# Side-chain swaps in a minibinder against a fibronectin type-III domain-containing protein

The target is a fibronectin type-III domain-containing protein from Xiphophorus maculatus.

Target sequence, possibly a single domain of the protein: GVKQVVTNLSVFNVTTSSLFVYWTKPKGNSSFYRVHWKGGRINDQINVSETSLTISNLTAGEQYTITVSAVAADKLTEGKSETVVIYTSK

Starting minibinder sequence: NYKVSLEELKKMSDEELLELARRSPQLDWMMRQFAKKRYGLDFDDYDDEEELKKLVKFVKERIDEFIDENKKKFGDNLEIEVKENQQ

Folding the sequences together gives this model.
């Protein structure tokens, strides 16, 4: 079937140590989203049911690559991830 | 791009707020979250212009609550990023 891809992956409220990431769900039903972020020594992920996440405890002035993918209602099918790259404030 | 304060939204007409939502994925997302979280209303058809008009009207009628909720979540100084109008 057609893979579900989140859209409009964006951030706001970027500080020295945190950011707020949001996205639009794909058409169809999703069970949850996998959110991964990597920058410097940080490489973490979490599953969320909402279409947003506050990511905290980040290093100031660091580049972070944030990816989000949707996991379908069957919990076995994962759509292609979307990516945004952002720097935290210094 | 330019930024708009939450308080500026109170001064906008329905049509002005609709245009802002078309140019701001941030505002669009915030309005849909407000309807869903506060009122259990799902405005899920992102391609439907009539649904967007209904959402904007719904939020405008409840603008003080919308502003207060978002100040609570994101801080009193939150600004909304808006894409500049193109000819």
């Amino acid at each position: 079937g057609v893979k579900q891809v989140v859209t409009n992956l964006s951030v706001f409220n970027v500080t020295t140590s945190s950011l707020f990431v949001y996205w639009t769900k794909p058409k169809g039903n999703s069970s949850f989203y996998r959110v991964h972020w990597k920058g410097g020594r940080i490489n973490d992920q979490i599953n969320v049911s909402e279409t947003s996440l506050t990511i905290s405890n980040l290093t100031a002035g660091e580049q972070y690559t944030i990816t989000v993918s949707a996991v379908a209602a069957d919990k076995l099918t994962e759509g292609k991830s979307e990516t945004v790259v952002i720097y935290t404030s210094k | 791009n330019y930024k708009v304060s939450l308080e500026e939204l109170k001064k906008m007409s329905d049509e002005e707020l609709l245009e802002l939502a078309r140019r701001s994925p941030q505002l669009d997302w915030m309005m849909r979250q407000f309807a869903k979280k506060r009122y259990g209303l799902d405005f899920d058809d992102y391609d439907d212009e009539e649904e967007l008009k209904k959402l904007v009207k719904f939020v405008k009628e409840r603008i003080d609550e919308f502003i207060d909720e978002n100040k609570k979540k994101f801080g009193d100084n939150l600004e909304i990023e808006v894409k500049e109008n193109q000819q």

All structures and changes in binding described here are computed predictions, and none has been confirmed by measurement.

(1) Following W29S and D44Q, the complex shows greatly impaired predicted binding relative to the starting design. Binder Trp29, in helix 3, originally lies against target Phe20, Tyr22 and Ser52 and hydrogen-bonds to the backbone and side chain of Thr51, while the binder's loop residue Asp44 rests on target Lys25. The mutant cannot be placed on the target with confidence. Loss of the large indole ring is a plausible cause, although the two swaps are not tested separately.

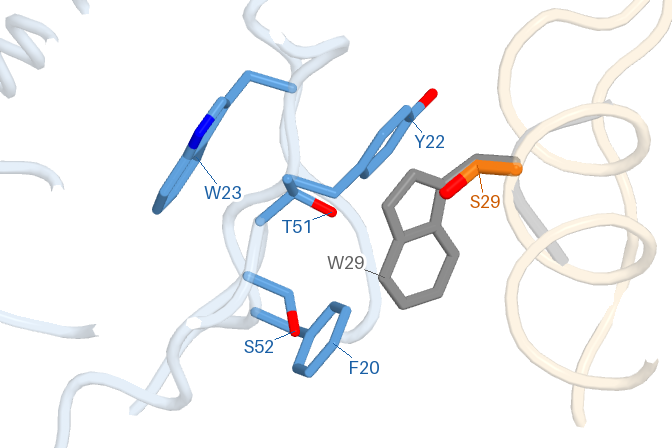
W29S, laid onto the earlier design's pose near target Phe20, Tyr22 and Thr51, with the old side chain gray, the new one orange and target residues blue. Throughout, dashed lines are the polar contacts of just the one model drawn; a bond that most other predictions lack is treated as absent in the text.

(2) The predicted verdict on W29M alone is that binding worsens sharply. Methionine keeps this helix 3 position hydrophobic, yet no reliable binding mode emerges. Its flexible chain offers neither a flat face for target Phe20 and Tyr22 nor a hydrogen-bond donor for Thr51, which suggests that hydrophobicity by itself is insufficient.

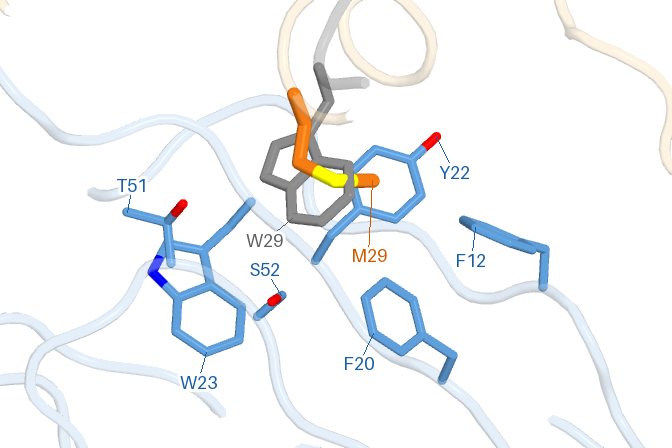
W29M, shown with target Phe12, Phe20, Tyr22, Thr51 and Ser52.

(3) Under W29H and F74Q, the computed affinity moves far downward. Binder Phe74, in helix 4, normally contacts target Phe12 and Phe20 and makes a backbone hydrogen bond to Asn13. Glutamine puts a polar amide in place of that ring, while histidine supplies a smaller ring than binder Trp29. Either could weaken the aromatic packing, but the modelled complex is too uncertain to show how. The starting design is kept.

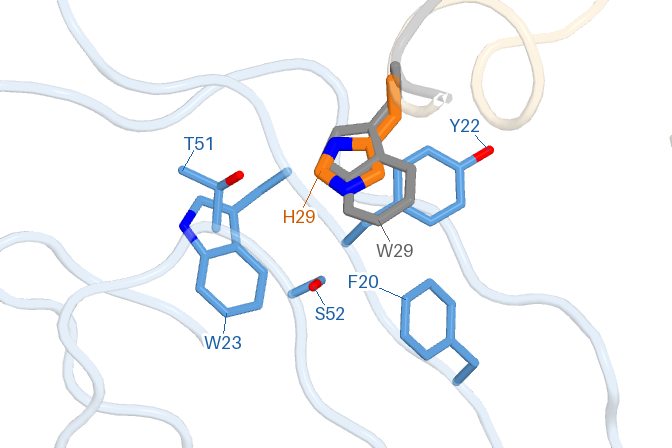
W29H beside target Phe20, Tyr22, Trp23, Thr51 and Ser52.

(4) Versus the best design so far, the L78Q mutant is predicted to be the stronger binder. Leu78, in a binder loop, leans on target Phe12; glutamine preserves that contact and adds a hydrogen bond to target Asn13. It may suit the site because its methylene groups can cover a ring while its amide reaches a polar neighbour. Elsewhere, binder Met30 settles against target Phe12, binder Asp44 exchanges its packing on target Lys25 for a salt bridge, and binder Phe74 loses its backbone bond to target Asn13. L78Q is carried forward.

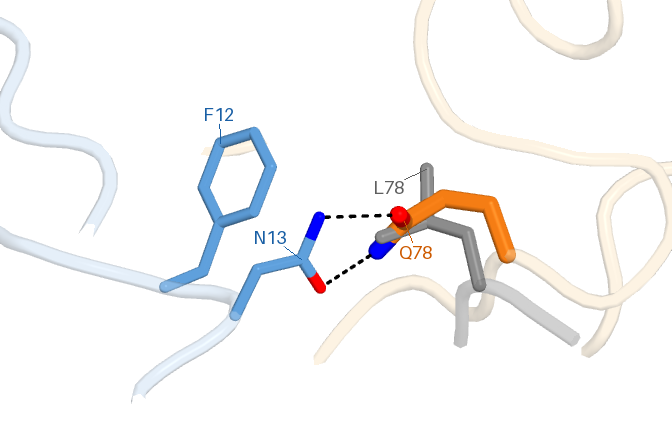
L78Q with target Phe12 and Asn13.

(5) Following W29N, the complex shows severely impaired binding in the prediction. Asparagine can donate a hydrogen bond, as binder Trp29 does at target Thr51, but it is probably too small to cover target Phe20 and Tyr22 as well. No dependable arrangement of the two chains is found, so polarity alone also appears inadequate at this position.

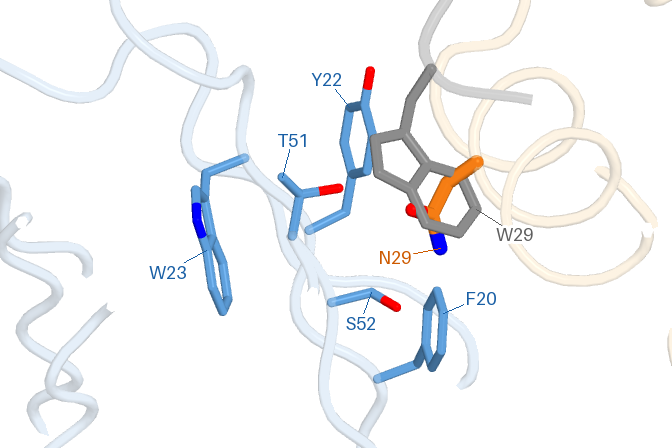
W29N among target Phe20, Tyr22, Trp23, Thr51 and Ser52.

(6) For D14E and P25N in the binder, the computed verdict is improved binding. Position 14, in helix 2, has no lasting contact with the target as either acid. In helix 3, Pro25 only grazes target Ser10 and Tyr22, whereas Asn25 fits against Asn8 and Tyr22 and hydrogen-bonds to Ser10. A small amide seems well matched to these polar target residues, making P25N the likelier contributor, although no mutant isolates it. Both swaps join L78Q in the best design so far.

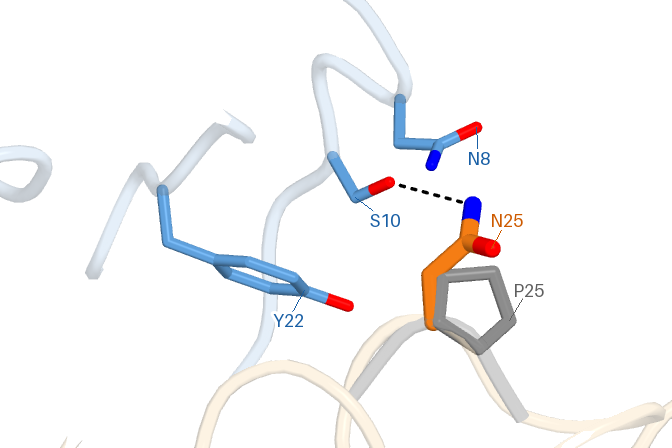
P25N with target Asn8, Ser10 and Tyr22.

(7) Under Q26Y and W29M, the predicted affinity falls steeply. Before the swaps, binder Gln26 in helix 3 lies on target Phe12 and forms a backbone hydrogen bond to Tyr22, about a helical turn from binder Trp29. Afterwards the binder has no trustworthy placement. W29M was already very damaging alone, so this mutant says little about tyrosine at position 26 except that it fails to compensate.

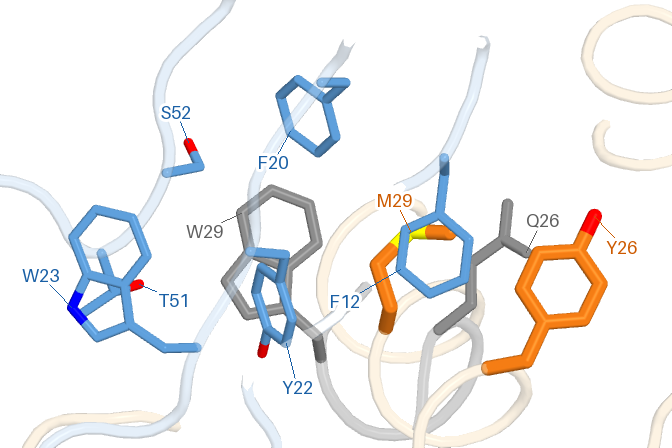
W29M and Q26Y with target Phe12, Phe20, Tyr22 and Thr51.

(8) Against the best design so far, the F74Y mutant is expected to be much the weaker binder. Tyrosine in helix 4 meets target Phe12 and Phe20 just as phenylalanine does, so the contacts do not explain the loss. One possibility is that the added hydroxyl is partly buried in nonpolar surroundings, giving up water without gaining a hydrogen-bond partner.

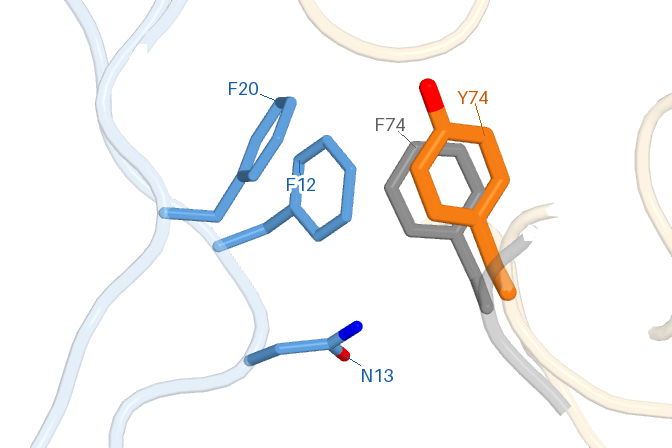
F74Y beside target Phe12, Asn13 and Phe20.

(9) Following Q33L and D47E, the modelled complex shows heavily impaired binding. Binder Gln33, in helix 3, hydrogen-bonds to target Thr51, and binder Asp47, in a loop, forms a salt bridge with target Lys27. Neither replacement keeps a stable contact: leucine lacks the amide, and glutamate retains the charge but holds it farther from the backbone. Binder Tyr46 also shifts from packing against target Lys25 to bonding with its backbone. The lost polar links may account for the decline, but their shares cannot be separated.

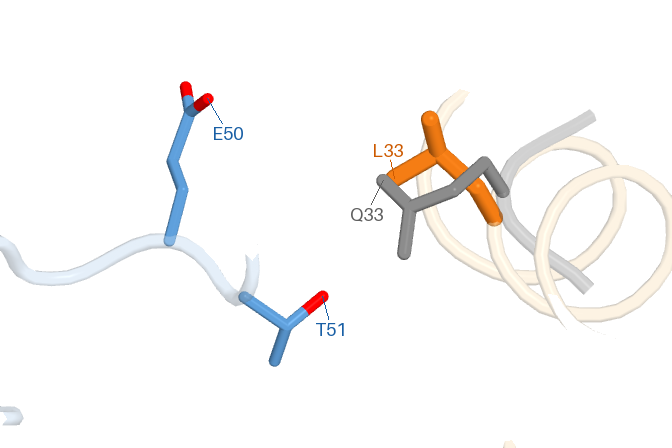
Q33L with target Glu50 and Thr51.

(10) The predicted verdict on W29K and F74I is that binding becomes far worse. The binder gives up both the indole lying on target Phe20 and Tyr22 and the phenyl ring lying on target Phe12 and Phe20, and its position becomes uncertain. A charged lysine and a shorter, branched isoleucine each seem poor matches for this aromatic surface, though only their joint effect is seen.

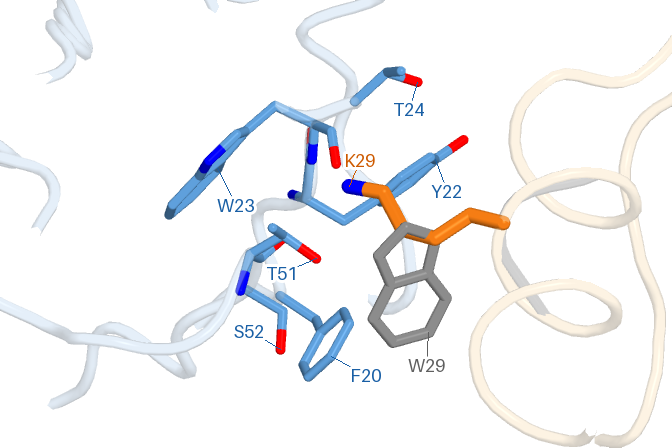
W29K, laid onto the earlier design's pose, with target Phe20, Tyr22, Thr24 and Thr51.

(11) Under D45M and F74L, the expected affinity drops a long way. In the best design so far, the binder's loop residue Asp45 pairs with target Lys27, a salt bridge that neutral methionine cannot form. Leucine meanwhile removes the ring that binder Phe74 presents to target Phe12 and Phe20. The mutant yields no convincing bound structure, and either swap could be responsible.

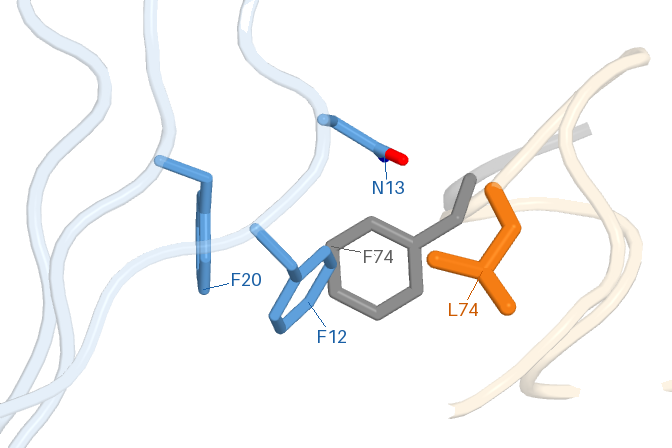
F74L, overlaid on the earlier design's pose, with target Phe12, Asn13 and Phe20.

(12) Versus the best design so far, the mutant carrying K36E and E79L is computed to be the stronger binder. Binder Lys36, in helix 3, has no persistent target contact, while Glu36 just brushes target Lys25, and binder Asp42 gains a salt bridge to that same lysine. Position 79, in strand 2, holds no steady contact before or after. Reversing a positive charge near Lys25 plausibly improves the electrostatic match, but a contribution from E79L cannot be excluded. Both swaps are carried forward.

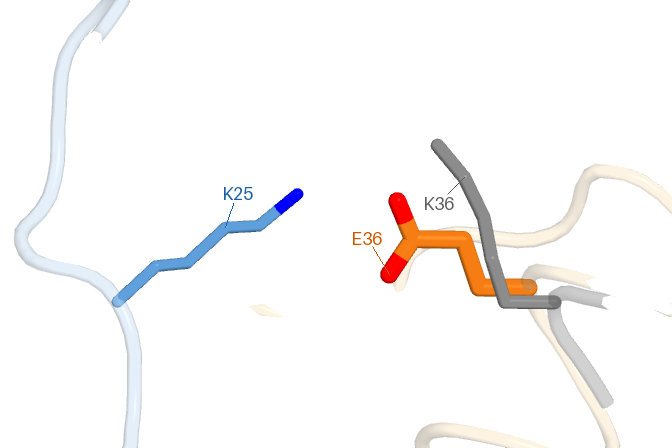
K36E with target Lys25.

(13) Following F74L alone, the complex shows greatly impaired predicted binding. Leucine in helix 4 still reaches target Phe12 but loses the contact with Phe20. The phenyl ring thus appears to bridge these target residues in a way that a smaller aliphatic group cannot. Bridging cannot be the only requirement, since tyrosine reaches both and also fares badly.

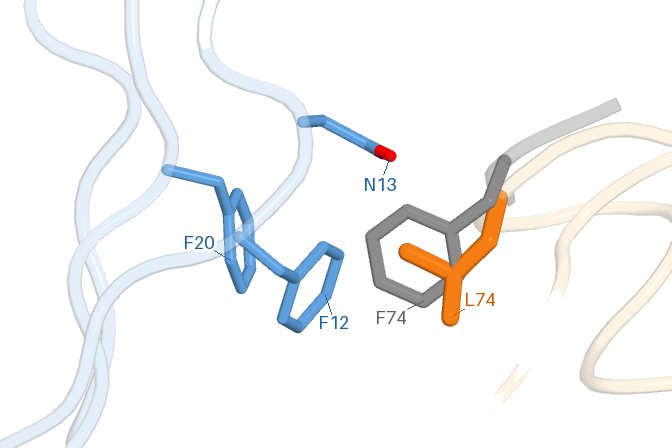
F74L beside target Phe12, Asn13 and Phe20.

(14) For Q26N in the binder, the modelled verdict is much worsened binding. Asparagine, one methylene shorter than glutamine, retains the contact with target Phe12 and the backbone hydrogen bond to Tyr22, and even bonds further to Tyr22. These contacts leave the decline unexplained, and they show that an added hydrogen bond need not improve a design.

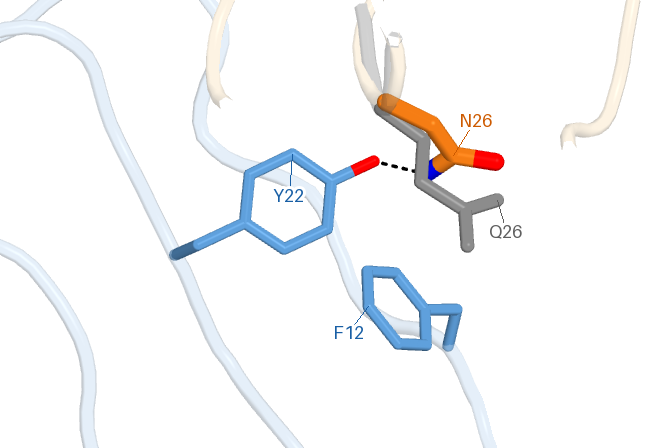
Q26N with target Phe12 and Tyr22.

(15) Under Q26H, the predicted affinity moves sharply downward. Histidine also keeps the packing against target Phe12 and the backbone bond to Tyr22, but binder Gln78 no longer rests on Phe12. The rigid ring may disturb this shared site. Taken with Q26N, the result suggests that the length and flexibility of glutamine matter here.

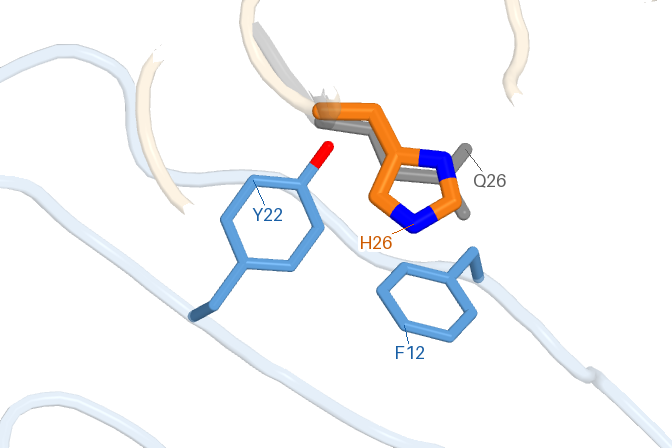
Q26H beside target Phe12 and Tyr22.

(16) Compared with the best design so far, the M30L mutant is predicted to be the weaker binder, though by less than the position 26 mutants. Binder Met30, in helix 3, by now touches target Phe12 only lightly, and leucine makes no consistent contact. Binder Trp29 also transfers a hydrogen bond from the backbone of target Thr51 to that of Trp23. The branched side chain may therefore alter how the neighbouring tryptophan sits. Met30 is retained.

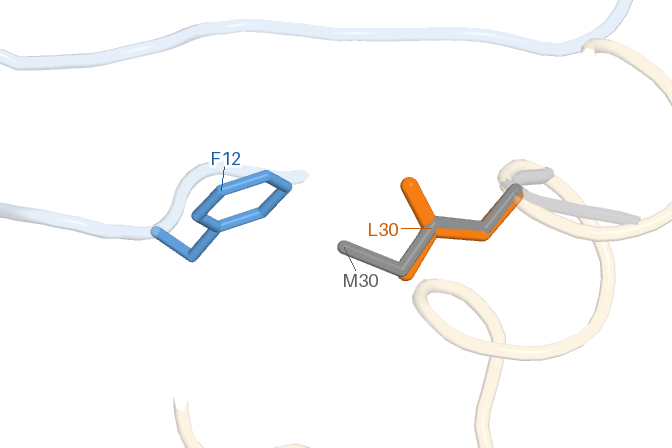
M30L with target Phe12.

The best design overall is mutant 12, which carries D14E, P25N, K36E, L78Q and E79L. It has a confidently modelled interface and is predicted to bind far better than the starting design.

Final sequence: NYKVSLEELKKMSEEELLELARRSNQLDWMMRQFAEKRYGLDFDDYDDEEELKKLVKFVKERIDEFIDENKKKFGDNQLIEVKENQQ

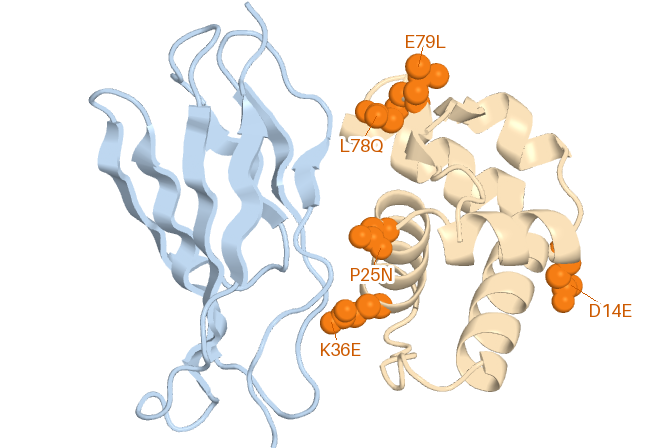
The whole final complex, with the target pale blue, the binder pale orange and the side chains that differ from the start as orange spheres.

The predictions favor a binder that covers the target's Phe12, Phe20 and Tyr22 with closely fitting side chains. At binder position 29 this means tryptophan, which combines a broad ring with hydrogen bonding to target Thr51. At position 74 it means phenylalanine, spanning target Phe12 and Phe20. Glutamine is preferred at position 26 and methionine at position 30, both next to target Phe12.

Around this core, the favored design uses amides to meet polar groups: binder Asn25 with target Ser10, binder Gln33 with target Thr51, and binder Gln78 with target Asn13. Of these, only Gln78 is supported by a single swap. Charges are complementary as well, with binder Asp42 and Asp44 pairing with target Lys25, binder Glu36 close by, binder Asp45 pairing with target Lys27, and binder Lys37 with target Glu50, although no charge is tested alone.

The predictions argue against replacing binder Trp29 with anything smaller, making Phe74 aliphatic or giving it a hydroxyl, exchanging Gln26 for asparagine or histidine, and putting leucine at position 30. More tentatively, they disfavor removing the binder's polar partners for target Thr51 and Lys27. The predicted gains come from mutants that leave the aromatic core intact and add polar or charged contacts at its edges.